# Side-chain replacements in a minibinder for a bacterial sulfurtransferase

The target is a bacterial sulfurtransferase: MLALLLLVLAAPACGQSSPPIAASGTAYRPDQYPNGRFLVNVDWLAAHLDDPSIRIIDLSPLADYRSGHIPGASHAWWQDTIEIHNDTYGMLVNEEGRAKLIREAGITPDTTVVLYDASGGRFAARFLWVLNAIGFDHAAILNGGRQAWQAAGHAFVRDTPAIAPGTLEQRLNYDVLISADTLREHLHDASIAIVDSRTPEEQHETWFDKLRIGRIPGAVTIPATELVQAGSVPYYADPQQLRQRFIDNGITPEKTVVVYGQHGTLAAQTYVVLRLLGYPSVKVYDGSWAEWGARDDLPIEPLPGQAGAGKGG

The starting minibinder is: DEEKRQRRVAMLEIFMLAERVADGDEEAEEKLEEAIKEFIERGFGTPKELIEEMEENGGPVEVVDRILRK

The two are predicted to dock like this:
């Protein structure tokens, strides 16, 4: 019996042209996510710059916006999405503040909103969640944000568009938000999963000795910063790997998933990712640790590796 | 106590305004100056203490320091 000849084609080891700056990341297409309607890529946006129904909103620092922005983009302050309420920083802004967001962004019932920032999508995600919370679901995030637009070689402009005042009537959507008291009532409910979106650094911040160290009982820590790719362009991570990570941590689609962070901003990133993955019931606990960590009547559990500190006081 | 609560609320207000100023909100700068001035005049802390607490909590210390140097 003759030995089987294996023909091994060696790939050329070579100094061929380096991949683009985005080679450290992959722009997954919206159709690769189970629910990709919340995501657009740069090629799509570049092809739709002339669509009068599209409002593009830049949530980067004003200096970055003024140095250059996507054609047709207006600037918005991500800080306009929050207030201090009952001594709690980062709460969803009140009805007047939400009306201001709608008016200034030019949002009508027929508008498609495209959101981007320069900070890994976290401020775009906050704004998207606020729009969902007021009953508006025609919003999407530009995958990889400002950095993706730049890496694709698309033009930036410096002129500020004239924006007609928005006319959308807000209607609170309680499917996407939850209060501390309601969450407390359900801490032992097996149909609820809780995600702590905080980074390790945030988990140790005390906010001027106001916040306890710990997490909500039963929470799983999945930092929101890990849901985007490392590198020069912060694309959303591989949808299959994202889904597997949540499932491996007991965060499954048949549950209602409650997400929280230090305040609601980073939780909104986790909210968007879970929505992209097709999770049908996702709520932001907007009070987050800024509220829970400060309320002595609410139970906490120790952070992993913090043995002996778990009494919550 | 109530004094400790009022101090913490004042710190959070300074933090929020400083974040807006750090992002280029020029209209927030006057409010930040007034908030810092009131914080110090009420005896809630020294300029040095304000900077140290902002730094410990990830605040935009360069913005606050610039206002304090006025």
């Amino acid at each position: 019996m003759l030995a089987l000849l294996l023909l091994v084609l060696a790939a050329p080891a070579c100094g061929q042209s380096s991949p683009p700056i985005a080679a450290s990341g992959t722009a997954y297409r919206p159709d690769q996510y189970p629910n990709g309607r919340f995501l657009v890529n740069v090629d799509w946006l570049a092809a739709h710059l002339d669509d009068p129904s599209i409002r593009i909103i830049d949530l980067s620092p004003l200096a970055d916006y003024r140095s250059g922005h996507i054609p047709g983009a207006s600037h918005a302050w991500w800080q306009d999405t929050i207030e201090i309420h009952n001594d709690t920083y980062g709460m969803l802004v009140n009805e007047e503040g939400r009306a201001k967001l709608i008016r200034e962004a030019g949002i009508t019932p027929d508008t498609t909103v495209v959101l981007y920032d320069a900070s890994g999508g976290r401020f775009a995600a906050r704004f998207l969640w606020v729009l969902n919370a007021i009953g508006f679901d025609h919003a999407a995030i530009l995958n990889g944000g400002r950095q993706a637009w730049q890496a694709a070689g698309h033009a930036f402009v410096r002129d500020t568009p004239a924006i007609a005042p928005g006319t959308l009537e807000q209607r609170l959507n309680y499917d996407v938000l939850i209060s501390a008291d309601t969450l407390r009532e359900h801490l032992h409910d097996a149909s609820i999963a809780i995600v702590d979106s905080r980074t390790p650094e945030e988990q140790h911040e005390t906010w001027f000795d106001k916040l306890r160290i710990g997490r909500i009982p039963g929470a799983v820590t999945i930092p929101a910063t890990e849901l985007v790719q490392a590198g020069s362009v912060p694309y959303y991570a591989d949808p299959q790997q994202l889904r597997q990570r949540f499932i491996d941590n007991g965060i499954t689609p048949e549950k209602t998933v409650v997400v929280y962070g230090q305040h609601g901003t980073l939780a909104a990133q986790t909210y968007v990712v879970l929505r992209l993955l097709g999770y049908p019931s996702v709520k932001v606990y907007d009070g987050s640790w800024a509220e829970w960590g400060a309320r002595d009547d609410l139970p906490i559990e120790p952070l992993p590796g913090q043995a002996g500190a778990g009494k919550g006081g | 106590d109530e004094e400790k609560r009022q101090r913490r609320v004042a710190m959070l207000e300074i933090f929020m305004l400083a974040e807006r100023v750090a992002d280029g909100d020029e209209e927030a700068e006057e409010k930040l100056e007034e908030a810092i001035k009131e914080f110090i005049e009420r005896g809630f802390g020294t300029p040095k203490e304000l900077i140290e607490e902002m730094e410990e909590n990830g605040g935009p210390v360069e913005v606050v320091d610039r206002i304090l140097r006025k």

All structures and binding effects described here come from computation, not from measurement.

## R20M and E53L

What happens when the binder takes R20M in helix 1 and E53L in helix 3? Predicted affinity is far lower than for the parent, the best design so far, and no reliable pose emerges. Methionine cannot keep Arg20's salt bridge to target Asp80, while leucine alters the contact with target Phe208. Either replacement could be responsible.

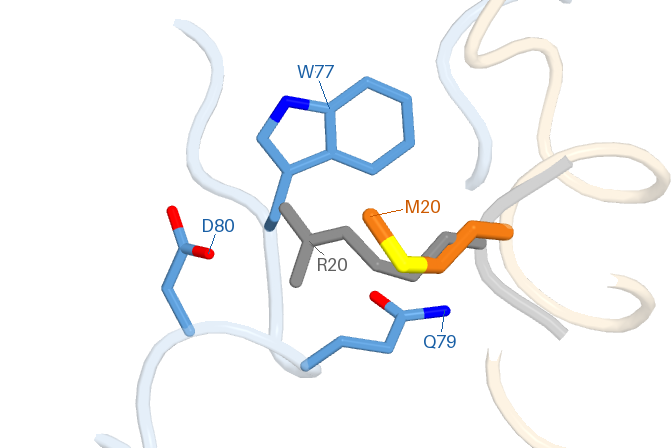
R20M near target Trp77, Gln79 and Asp80, with the old side chain gray, the new one orange and the target's residues blue. The close-ups each come from a single predicted structure, whose polar contacts are dashed; the text follows the consensus of the predictions, so the two can differ.

## M11Y

How does tyrosine compare with Met11 in helix 1? The modelled interaction gets stronger, and this mutant becomes the parent. Methionine touches only target Phe208, whereas tyrosine also reaches Trp207, suggesting that a ring suits this aromatic loop. Nearby contacts shift too: binder Arg7 meets target Phe208 and binder Glu53 hydrogen-bonds to its backbone, while binder Asn57 loses its bond to the target's Trp207 backbone.

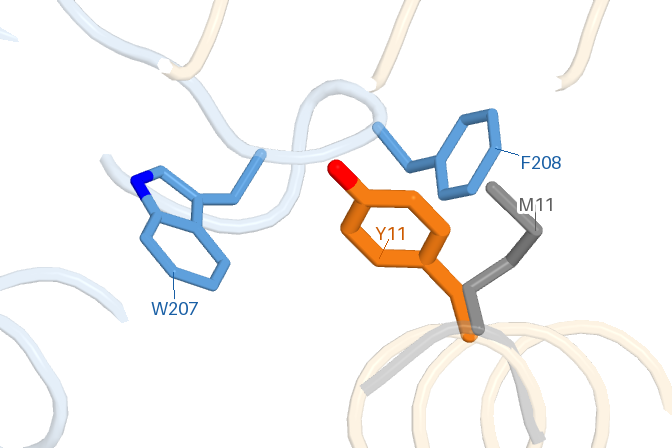
M11Y beside target Trp207 and Phe208.

## R20H

Can histidine stand in for binder Arg20? By the model, this mutant is much less likely to bind and has no dependable pose. Arginine hydrogen-bonds to the backbone of target Gln79 and pairs with Asp80. Histidine, shorter and mostly neutral, probably lacks the necessary reach and charge.

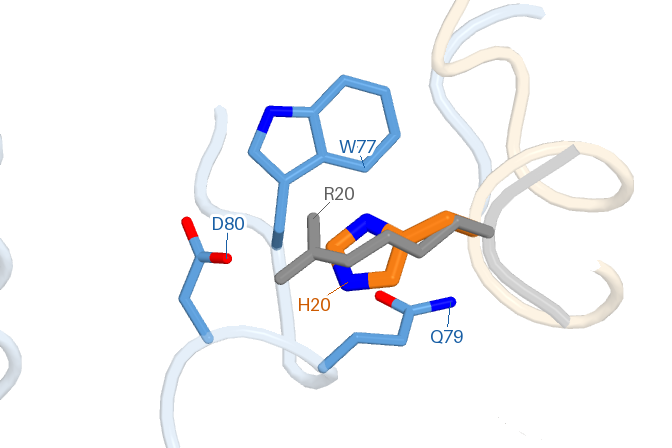
R20H with target Trp77, Gln79 and Asp80.

## D23N

What does an amide do in place of Asp23 in helix 1? It is expected to reduce affinity sharply, leaving the binder's placement uncertain. Aspartate nestles against target Pro61 and Trp77 and hydrogen-bonds to Trp78 and Gln79. Asparagine is similar in size, so the loss of the charge or of an accepting oxygen is the likely cause.

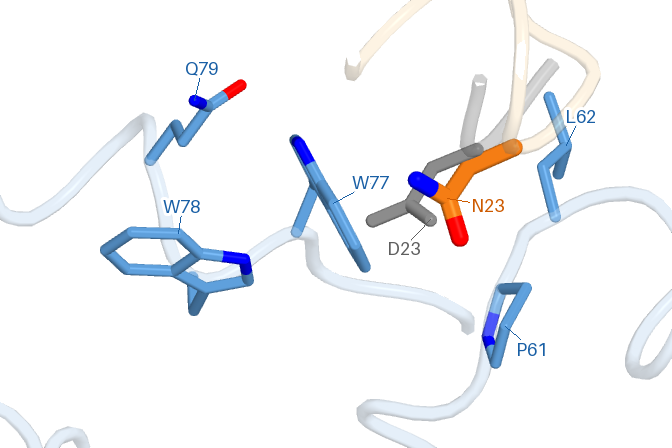
D23N among target Pro61, Leu62, Trp77, Trp78 and Gln79.

## D23L

How does leucine fare at the same position? Predicted affinity is again far lower, with no trustworthy pose. Leucine might suit the rings of target Pro61 and Trp77, but its side chain cannot form aspartate's hydrogen bonds.

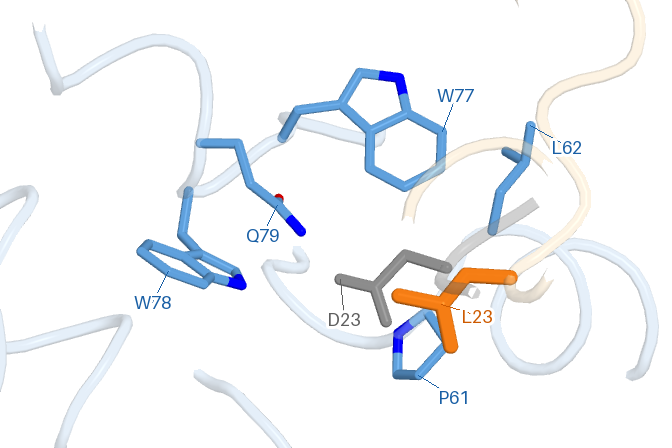
D23L among target Pro61, Leu62, Trp77, Trp78 and Gln79.

## R5P and E55K

What follows from pairing R5P in helix 1 with E55K in helix 3? Predicted affinity is higher, and both replacements are carried forward. Arg5's salt bridge to target Asp87 disappears, and neither new residue consistently touches the target. Elsewhere, binder Arg8 gains hydrogen bonds to the target backbone at Phe208 and Asp209, as does binder Glu53 at Trp207. The benefit may be indirect and cannot be assigned to either replacement alone.

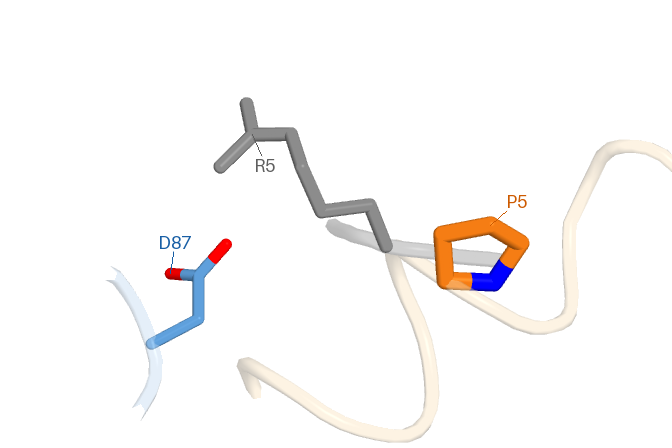
R5P beside target Asp87.

## L12Q

What if Leu12 in helix 1 becomes glutamine? The replacement is expected to enhance affinity, and it joins the parent. Leucine rests against target Ile84, Asp87 and Trp207. Glutamine keeps the Trp207 contact, adds Tyr89, and hydrogen-bonds to target Lys210 and to Asp87's side chain and backbone. Its amide appears to satisfy polar groups that leucine cannot.

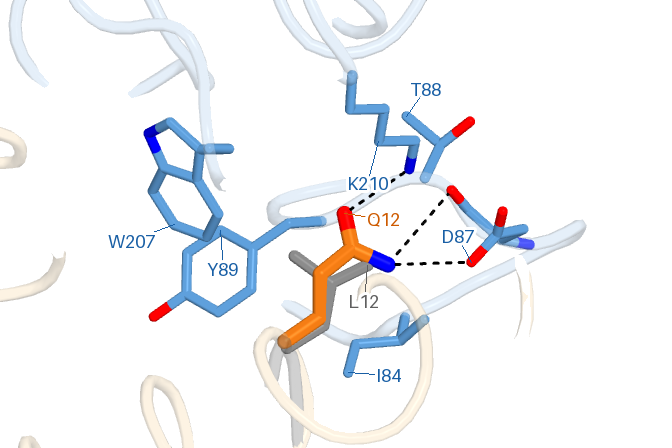
L12Q with target Ile84, Asp87, Tyr89, Trp207 and Lys210.

## Q12R

And if binder Gln12 becomes arginine? The modelled interaction gets much weaker, and no clear pose remains. Although arginine could pair with target Asp87, it cannot accept a hydrogen bond from target Lys210 and may repel it or crowd the site.

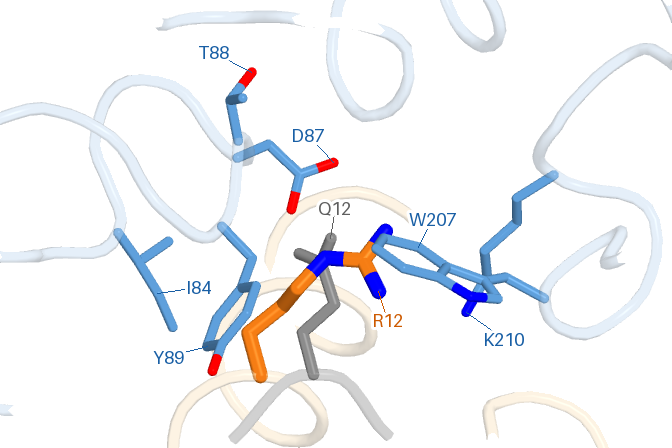
Q12R with target Ile84, Asp87, Tyr89, Trp207 and Lys210.

## R8Y and E19K

How do R8Y and E19K act together in helix 1? Binding becomes far less likely, by the model, which cannot place the mutant reliably. In the parent, Arg8 bonds to the target backbone at Phe208 and Asp209, while Glu19 touches target Trp78 and hydrogen-bonds to Tyr89. Both sets of contacts could suffer, and their effects cannot be separated.

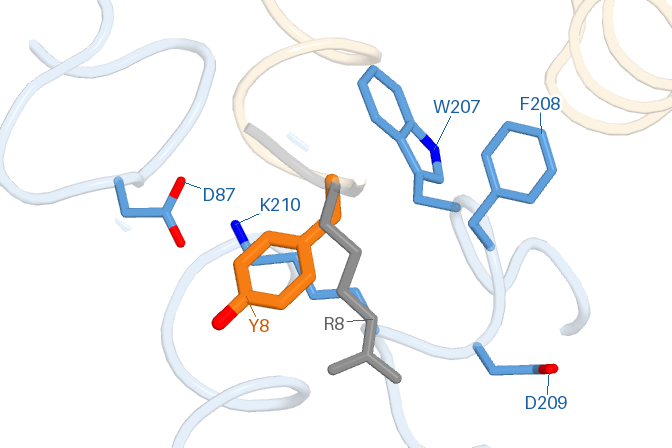
R8Y overlaid on the parent's pose, near target Asp87, Phe208, Asp209 and Lys210.

## E53K

What does reversing the charge of binder Glu53 do? Predicted affinity falls steeply. Lysine still touches target Phe208 but loses glutamate's hydrogen bonds to the Trp207 and Phe208 backbone, presumably because backbone NH groups need an acceptor. Binder Arg8 also loses its bonds to this loop.

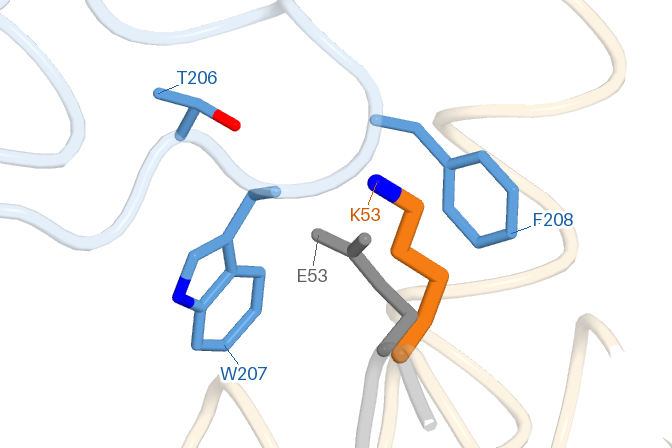
E53K beside target Thr206, Trp207 and Phe208.

## E49S and N57S

What is the effect of serines at positions 49 and 57 in helix 3? The modelled interaction is far weaker. Glu49 only grazes target Phe208, and Ser49 makes no lasting contact. Ser57 keeps Asn57's contact with target Trp207 but loses Glu205. Binder Arg7's contact and Arg8's hydrogen bonds also go, so the shorter pair may loosen the hold on this loop.

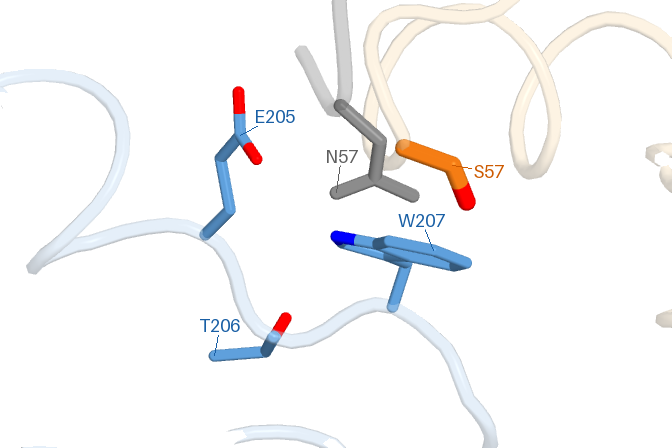
N57S beside target Glu205, Thr206 and Trp207.

## M16E

How does glutamate serve in place of Met16 in helix 1? A large drop in affinity is predicted, and the pose becomes uncertain. Methionine lies across target strand residues Ile82, Glu83, Ile84 and Tyr89. Burying a carboxylate on this largely nonpolar patch, next to Glu83, is probably costly.

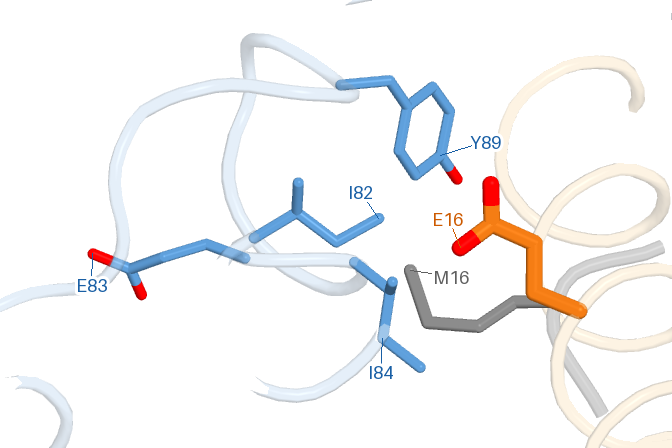
M16E with target Ile82, Glu83, Ile84 and Tyr89.

## R7N and E13F

What comes of combining R7N and E13F in helix 1? The pair is expected to reduce affinity greatly. Asn7 lacks arginine's contact with target Phe208, and Phe13 only brushes target Ile84, as glutamate does. Binder Arg8 loses its hydrogen bonds, and binder Met16 leaves target Ile82. These contacts do not reveal which replacement matters more.

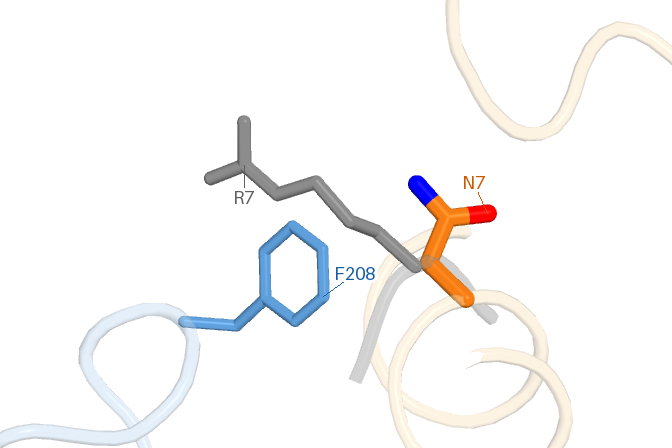
R7N beside target Phe208.

## Y11M

What happens when binder position 11 returns to methionine in the present parent? Predicted affinity is lower, so tyrosine stays. Methionine keeps target Phe208 but loses Trp207, and binder Arg7's contact and Arg8's hydrogen bonds disappear. Binder Phe15 and Met54 now touch target Phe208, apparently without making up the difference.

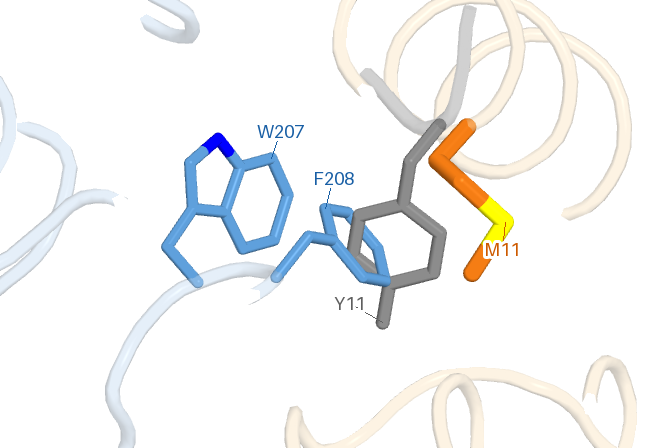
Y11M beside target Trp207 and Phe208.

## D23R

How does arginine behave at binder position 23? This mutant is far less likely to bind, by the model, and has no convincing pose. A long, positive side chain probably neither fits beside target Pro61 and Trp77 nor reproduces aspartate's bonds to Trp78 and Gln79.

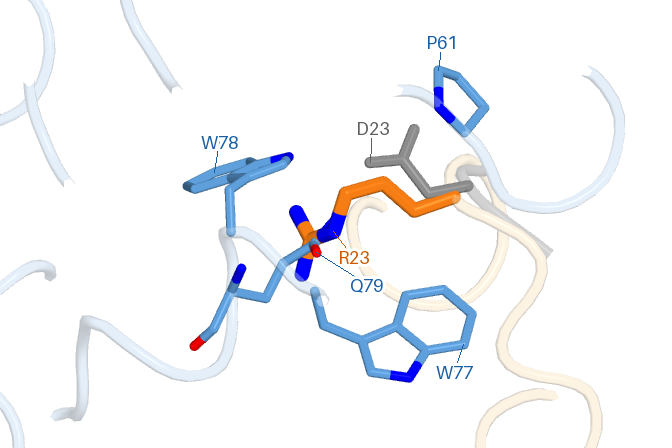
D23R overlaid on the parent's pose, with target Pro61, Trp77, Trp78 and Gln79.

## D23T

What about the small, polar threonine there? The modelled interaction weakens greatly, and the pose is unresolved. A hydroxyl on a branched side chain seems unable to replace the carboxylate at target Trp78 and Gln79. A need for that charged acceptor would also explain the asparagine, leucine and arginine mutants.

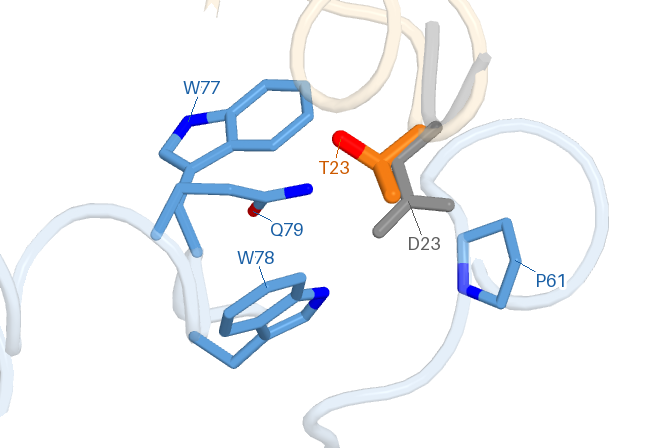
D23T overlaid on the parent's pose, with target Pro61, Trp77, Trp78 and Gln79.

## Y11W and E19K

How does the binder respond to Y11W with E19K? Its predicted affinity is much lower, with no secure placement. Tryptophan enlarges the ring facing target Trp207 and Phe208, and lysine removes the carboxylate near target Trp78 and Tyr89. Both mutants containing E19K fare poorly, which casts suspicion on it, but neither tests it alone.

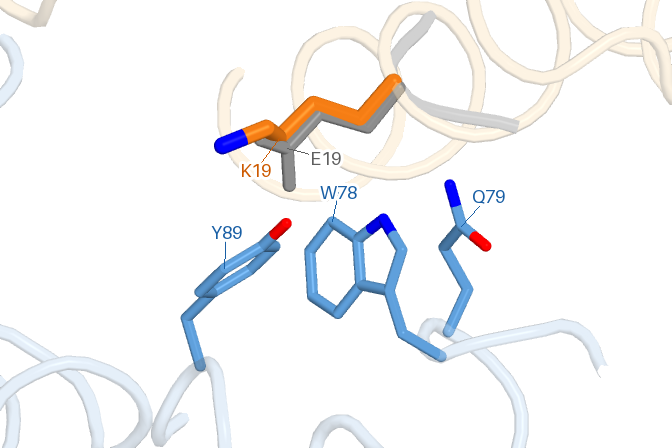
E19K overlaid on the parent's pose, with target Trp78, Gln79 and Tyr89.

## What this target wants from a binder

The best design carries R5P, M11Y, L12Q and E55K, and its predicted affinity is far higher than the starting design's: DEEKPQRRVAYQEIFMLAERVADGDEEAEEKLEEAIKEFIERGFGTPKELIEEMKENGGPVEVVDRILRK

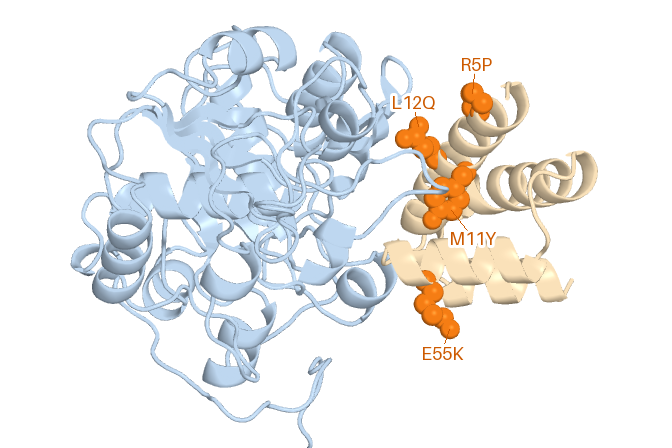
The final complex, with the target pale blue, the binder pale orange and side chains that differ from the start as orange spheres.

The predictions favor an interface built mainly on binder helix 1. Aromatic Tyr11 lies against target Trp207 and Phe208, the neutral amide of Gln12 links target Asp87 and Lys210, and nonpolar Met16 covers the target's strands. Farther along, long, positive Arg20 pairs with target Asp80, and the short carboxylate of Asp23 bonds to target Trp78 and Gln79. From helix 3, Glu53 supplies an acceptor for the backbone of the target's aromatic loop.

The predictions also favor keeping binder Arg7, Arg8, Glu19 and Asn57, though that evidence comes only from paired replacements. They disfavor arginine at binder position 12, glutamate at 16, histidine at 20, lysine at 53 and every tested substitute for Asp23.